Side-chain requirements for a minibinder against an AsnC-family regulator

This site on an AsnC-family transcriptional regulator from Pseudomonadota poses a mixed chemical problem. Nonpolar side chains from helices, strands and loops lie among acidic and basic residues, so a binder must cover greasy surface without stranding charges or backbone polar groups away from water. The binder here is a 90-residue miniprotein. Every structure and binding outcome described below is computed rather than measured.

Target sequence: MRIELDRTDLRILRELQRDGRLPIVELAERVALSATACQRRVKKLEEAGVIAGYAAVLDARALGREVEAFVRVAIERQSRDVTLAFENAIRARSEVRACYVMTGDLDFLLHVQVADLKAFAEFSMNVLIGLPGVKDVRSSLVLEAIKRDEGLPLPD

Starting binder sequence: SPLWQKGLVLVPNATLEQFEEIIESLEPESVKRKKKETAIVVVAILDGEEVVFFLDNDGNVYVIGHPSEKVKERVKRVLERILGVEIVDN

A model of the two together, with the target as the first chain:
């Protein structure tokens, strides 16, 4: 961490991670501060970059994005140019929510979200397989989400 | 013609009855079934290998997995026979 956080700062972060729209007065009550003191602490955490931002959490099913997959990709690492071309092509695709360079026997892990199985098949067959250097593509579709991202674990 | 490339093939124009016949004809060691609002999912074990089949509401059959060539050919032949298609294999 770039700044030292006390116990009250951590309580503020836990509350805001659960509800980023929580009014300052209510947040202050939950963390046993005046509204003025709470607002100062929240602003400090924002300015320090500990709170990186606020965003709505969207329901993929409600928006018709019903297919979620994790796709492992291996590329032929023949040159830096091929690797960069692959990476840039992935950055340009909105179907890819995230892409990570991985240890192990495959090179990249993609988090893919699309409307339906047909859209996924078209993306895989018409986009992924044709990207620079692609040697292997191994798709695993999410059948059921048991636990979604609940945010960063924070020390007590 | 449907193309089976790098672990995925899509074959259109299947009925539920044909989909079930495909699964039965493959005589899997085990199956796990899950019905979702947009698709029926079957996870089949064939010669100790996992192959996943989907049937969506529009009659598209998807096969996902990286089976051995023996298992892949077995699945391919059953799909071709029951759905009346020729699957291109790369």
């Amino acid at each position: 961490m770039r700044i030292e956080l006390d116990r009250t700062d951590l309580r503020i972060l836990r509350e805001l991670q659960r509800d980023g729209r929580l009014p300052i007065v209510e947040l202050a009550e939950r963390v046993a501060l005046s509204a003025t003191a709470c607002q100062r602490r929240v602003k400090k955490l924002e300015e320090a970059g500990v709170i990186a931002g606020y965003a709505a959490v969207l329901d993929a099913r409600a928006l018709g994005r019903e297919v979620e997959a994790f796709v492992r990709v291996a590329i032929e690492r023949q040159s830096r140019d091929v690797t960069l071309a692959f990476e840039n092509a992935i950055r340009a695709r909105s179907e890819v929510r995230a892409c990570y360079v991985m240890t192990g026997d495959l090179d990249f892990l993609l988090h893919v979200q699309v409307a339906d199985l047909k859209a996924f098949a078209e993306f895989s067959m018409n986009v992924l397989i044709g990207l620079p250097g692609v040697k292997d593509v191994r798709s695993s579709l999410v059948l059921e989400a048991i636990k979604r991202d609940e945010g960063l674990p924070l020390p007590d | 013609s449907p193309l089976w490339q790098k672990g995925l093939v899509l074959v259109p124009n299947a009925t539920l009855e044909q989909f079930e016949e495909i699964i039965e004809s493959l005589e899997p060691e085990s199956v796990k079934r899950k019905k979702k609002e947009t698709a029926i999912v079957v996870v089949a074990i064939l010669d100790g290998e996992e192959v996943v089949f989907f049937l969506d509401n529009d009659g598209n059959v998807y096969v996902i997995g990286h089976p051995s060539e023996k298992v892949k050919e077995r699945v391919k032949r059953v799909l071709e026979r029951i759905l009346g298609v020729e699957i291109v294999d790369n």

Mutations always refer to the binder. Each trial is made on, and compared with, the running best, initially the starting design.

Trial 1. A39G removes the methyl group of a strand alanine that grazes target Leu117. The modelled interface deteriorates, and the starting design is retained. No reliable placement of the binder emerges, possibly because glycine loosens the strand as well as giving up that small contact.

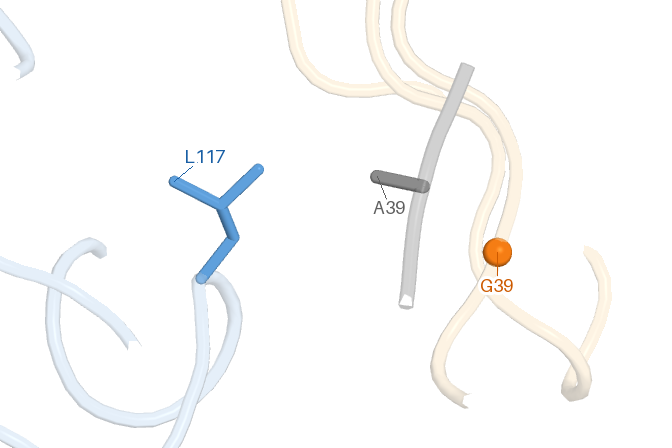
A39G beside target Leu117, with the old side chain in gray, the new one in orange and the target in blue. Here and below, any dashes link polar atoms that lie close in one sampled model; the discussion ignores those that don't recur across predictions.

Trial 2. E37Y replaces a loop glutamate that forms a salt bridge with target Arg61. The variant is predicted to bind far more tightly and becomes the running best. Tyr37 lies against target Glu66, Val67, Leu117, Leu141 and Val142, and hydrogen-bonds to the backbone of Glu68 and Val142. A ring that covers nonpolar surface while carrying a polar tip probably outweighs the loss of both the salt bridge and a hydrogen bond from binder Lys36 to the target's Leu143 backbone.

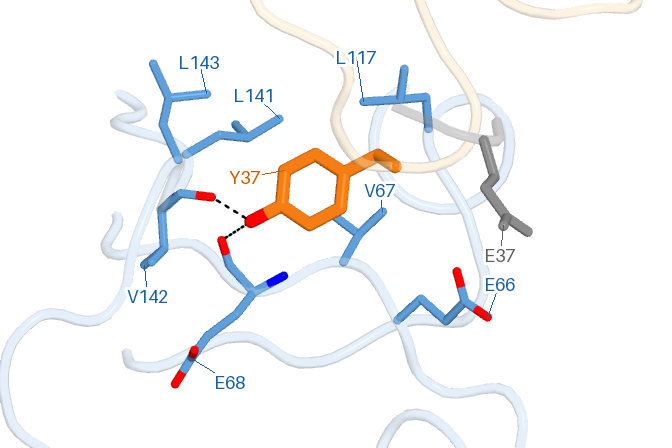
E37Y among target Glu66, Val67, Glu68, Leu117, Leu141 and Val142, with the old binder laid onto the new pose.

Trial 3. K34I/K36M/F54H alters Lys34, which pairs with target Glu144; Lys36, which touches target Leu143 near the like-charged Arg61; and Phe54, which contacts target Leu117 and Leu141. Predicted binding is much weaker, and the set is dropped. The complex cannot be modelled with confidence. Losing the salt bridge or putting a polar ring against leucines could be responsible, but the effects cannot be separated.

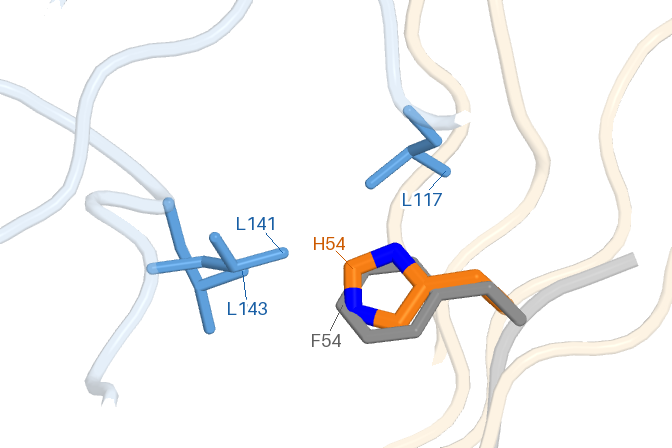
F54H with target Leu117, Leu141 and Leu143.

Trial 4. K36W puts tryptophan in place of the loop lysine beside target Leu143 and Arg61. The modelled interface deteriorates, so lysine stays. Trp36 reaches target Glu66, Val67 and Leu143, and binder Tyr37 and Thr38 gain hydrogen bonds to Glu66. However, Tyr37 no longer rests against Glu66 or Val67, which suggests that the adjacent rings compete for one surface.

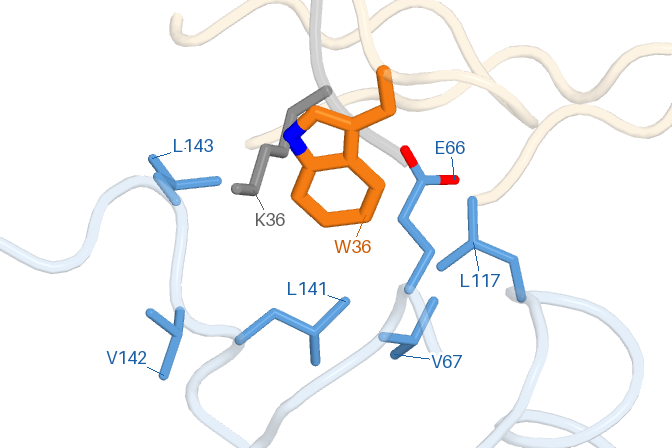
K36W with target Glu66, Val67, Leu117 and Leu143.

Trial 5. K6L/T38V/Y62L changes Lys6, which lies along target Ile129, Lys135, Asp136 and Val137 and hydrogen-bonds to the Lys135 backbone; Thr38, which brushes target Glu66; and Tyr62, which covers target Leu117, Lys118 and Ala121 and hydrogen-bonds to the Lys118 backbone. The variant is predicted to bind more weakly and is set aside. The binder shifts: Leu6 meets Ile129 and Val137, Val38 meets Glu66, and Leu62 keeps only Leu117. Binder Leu8 also leaves target Ala121 and Met125. Poorer coverage of this helix is a plausible cause, though no single mutation can be blamed.

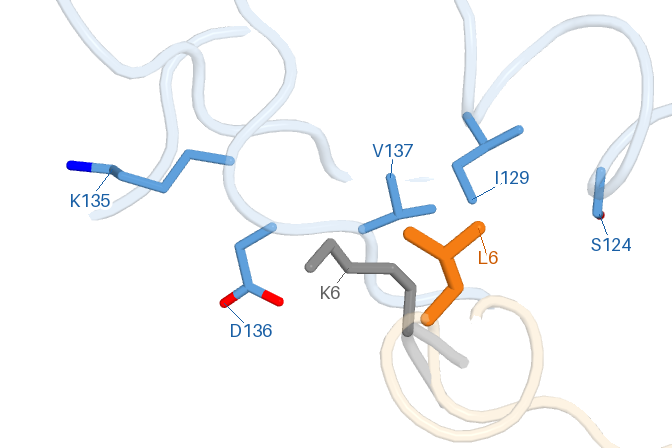
K6L with target Ile129, Lys135, Asp136 and Val137.

Trial 6. Y62M exchanges the strand tyrosine over target Leu117, Lys118 and Ala121 for methionine. Predicted binding is essentially unchanged, and the running best keeps Tyr62. Met62 contacts target Leu117, Phe120 and Ala121 without the backbone hydrogen bond. A long, flexible nonpolar chain apparently serves about as well as the ring.

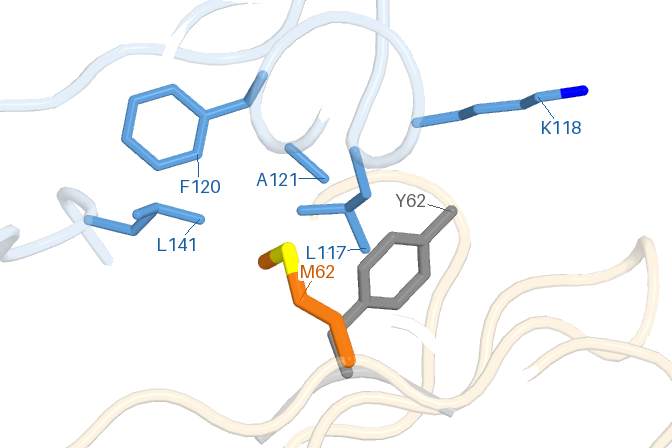
Y62M with target Leu117, Lys118, Phe120 and Ala121.

Trial 7. K6N/T38Y/V43Y replaces the lysine spanning target Ile129 and Lys135 to Val137, along with Thr38 and Val43, which only skim target Glu66 and Leu143, respectively. The modelled interface deteriorates sharply, and none of the mutations is kept. There is no dependable pose to inspect. Crowding by two new rings is conceivable, but the asparagine may also contribute.

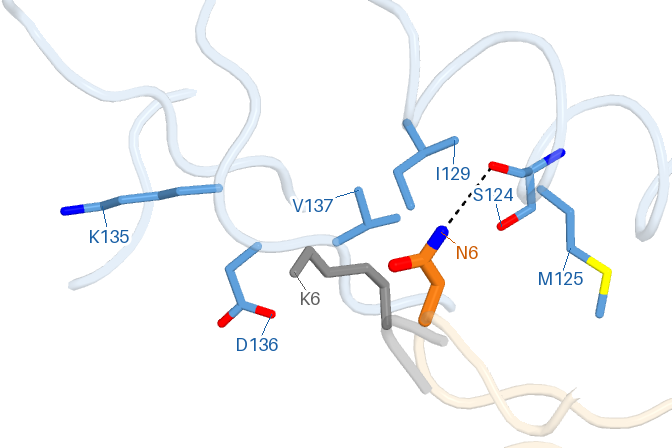
K6N with target Met125, Ile129, Lys135, Asp136 and Val137.

Trial 8. K6S shortens the same loop lysine, which touches target Ile129, Lys135, Asp136 and Val137. The modelled interface improves, and Ser6 joins Tyr37 in the running best. Serine retains only the Ile129 and Val137 contacts, so contacts alone do not explain the gain. It may help to avoid holding a flexible, positive side chain beside target Lys135.

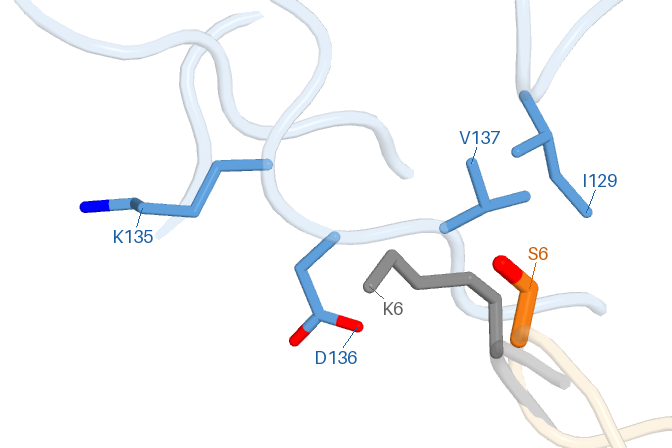
K6S with target Ile129, Lys135, Asp136 and Val137.

Trial 9. K36W, now alongside Ser6, replaces the lysine resting on target Leu143. This variant is predicted to bind much more weakly and is discarded. Trp36 contacts target Val67, Leu117, Val142 and Leu143 and hydrogen-bonds to the backbone of the last two. Meanwhile, binder Tyr37 loses Val67, Leu117 and its hydrogen bond to target Glu68, again pointing to competition between the rings.

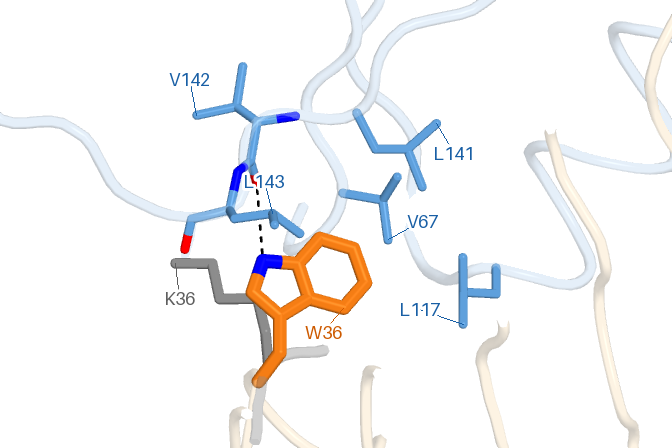
K36W with target Val67, Leu117, Val142 and Leu143.

Trial 10. L8K introduces a charge at the strand leucine that sits against target Phe120, Ala121 and Met125. Predicted binding weakens greatly, and leucine is retained. No trustworthy arrangement of the complex is found. The likely difficulty is the cost of stripping water from an ammonium group on a nonpolar patch.

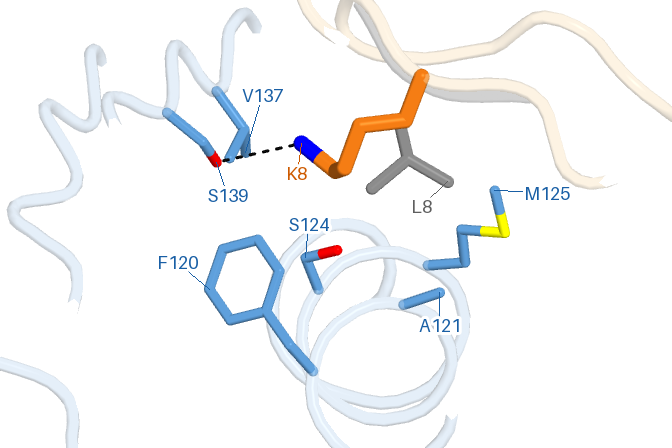
L8K with target Phe120, Ala121, Ser124 and Met125.

Trial 11. Y37E/F54M/I87L changes Tyr37, which spans target Glu66, Val67, Leu117, Leu141 and Val142; Phe54, which shares the two leucines; and Ile87, which has no persistent target contact. The modelled interface deteriorates markedly, leaving the running best as it was. Glu37 regains its salt bridge with target Arg61, Met54 still touches both leucines, and Leu87 makes no lasting contact. Losing the tyrosine's packing and hydrogen bonds with nothing to replace them is a likely cause, although this trial does not isolate it.

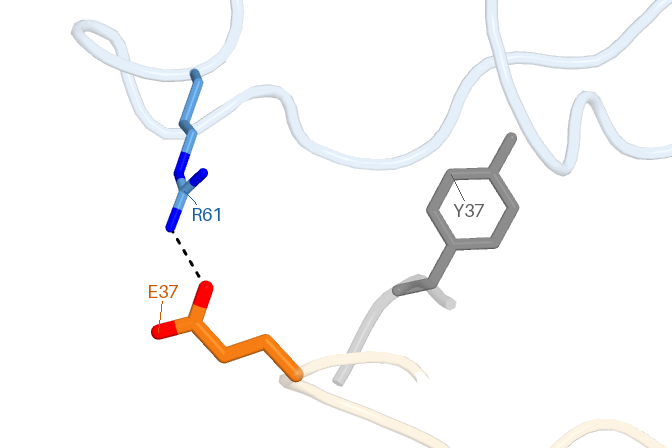
Y37E with target Arg61, the old binder being laid onto the new pose.

Trial 12. L10V trims a strand leucine in marginal contact with target Lys118 and Ala121. The modelled interface is about as good as before, and Leu10 stays. Val10 touches target Met125 instead, apparently trading one minor contact for another.

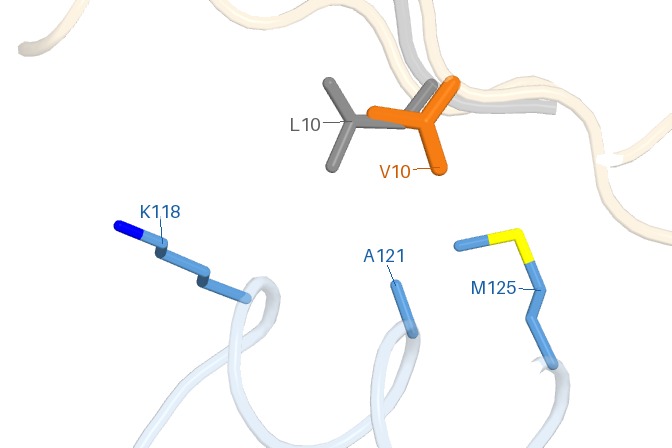
L10V with target Lys118, Ala121 and Met125.

Trial 13. V41I adds a carbon to a strand valine that just reaches target Leu143. The variant is predicted to bind more weakly and is not carried forward. Ile41 makes fuller contact with Leu143, which does not account for the result. The extra bulk may fit poorly among neighbouring side chains.

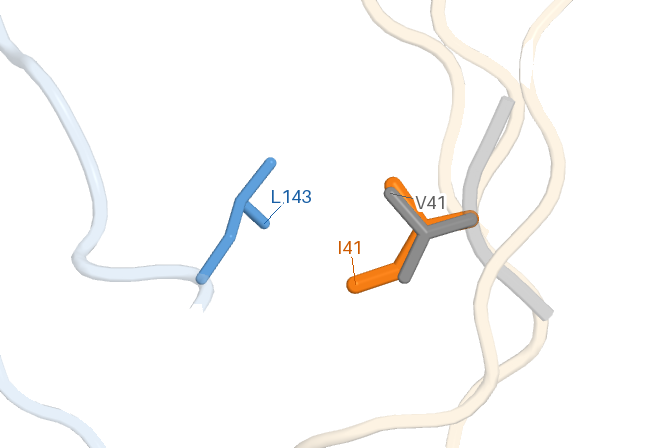
V41I beside target Leu143.

Trial 14. L8S puts a small polar residue in place of the leucine on target Phe120, Ala121 and Met125. Much weaker binding is predicted, so Leu8 remains. Ser8 only grazes Met125; binder Ser6 also loses target Ile129, and binder His66 trades its hydrogen bond to the target's Val137 backbone for one to Asp136. Together with L8K, this suggests that position 8 needs nonpolar bulk.

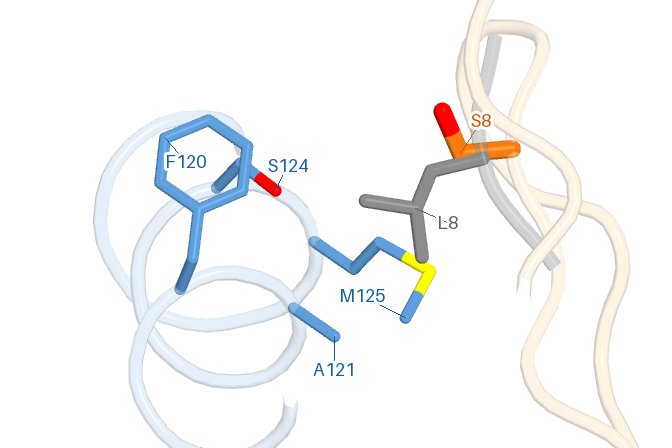
L8S with target Phe120, Ala121, Ser124 and Met125.

Trial 15. K36W/Y37E/F54A changes Lys36, on target Leu143; Tyr37, on target Glu66, Val67, Leu117, Leu141 and Val142; and Phe54, on target Leu117 and Leu141. The modelled interface improves, and all three mutations enter the running best. Trp36 now covers Glu66, Val67, Leu117 and Leu141, while Ala54 scarcely reaches Leu117. Binder Glu37 and Thr38 hydrogen-bond to Glu66, although the two glutamates bring like charges together. Removing the rings at 37 and 54 plausibly gives tryptophan room that it lacks in trials 4 and 9, but the credit belongs to the combination.

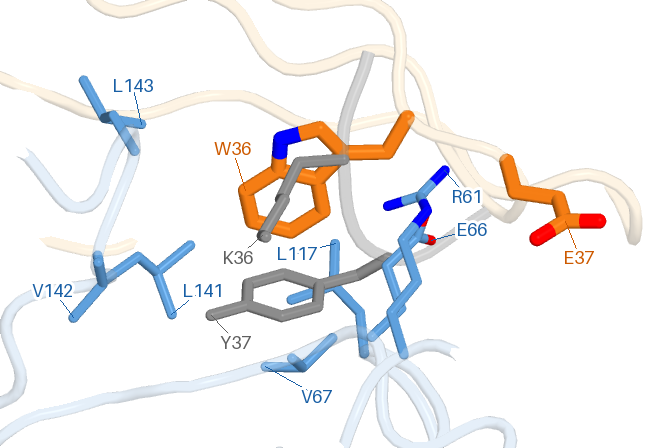
Y37E and K36W with target Arg61, Glu66, Val67, Leu117 and Leu141, the old binder being laid onto the new pose.

The design from trial 15 is the overall best. It differs from the start by K6S/K36W/F54A, since position 37 has returned to glutamate. Its interface is modelled with confidence, and it is predicted to bind far more tightly than the starting design.

Final binder sequence: SPLWQSGLVLVPNATLEQFEEIIESLEPESVKRKKWETAIVVVAILDGEEVVFALDNDGNVYVIGHPSEKVKERVKRVLERILGVEIVDN

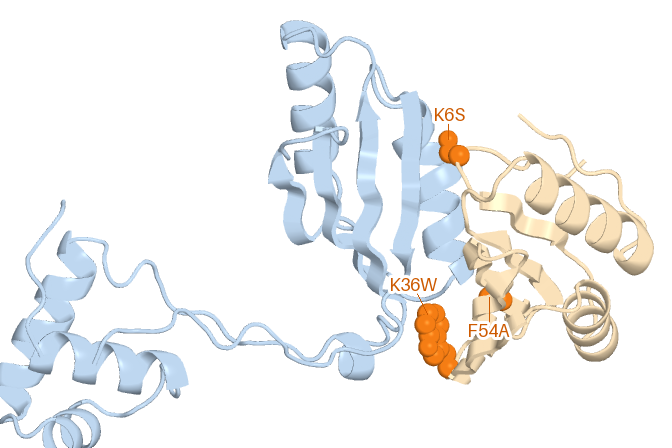
The final complex, with the target in pale blue, the binder in pale orange and the side chains that differ from the start as orange spheres.

For this target, the predictions favor one large aromatic side chain from the binder's loop over target Val67, Leu117 and Leu141. Tyr37 can supply it, and Trp36 does better when accompanied by Glu37 and Ala54. Along the target helix bearing Ala121 and Met125, they favor leucine at binder position 8 and a sizeable side chain, tyrosine or methionine, at 62. At binder position 6, serine is preferred to lysine. Polar contacts complete the best model, though none is tested alone: binder Lys34 pairs with target Glu144, binder Glu37 and Thr38 hydrogen-bond to target Glu66, and binder His66 to the target's Val137 backbone. The predictions disfavor simultaneous rings at binder positions 36 and 37, a charged or small polar residue at 8, glycine at 39 and isoleucine at 41.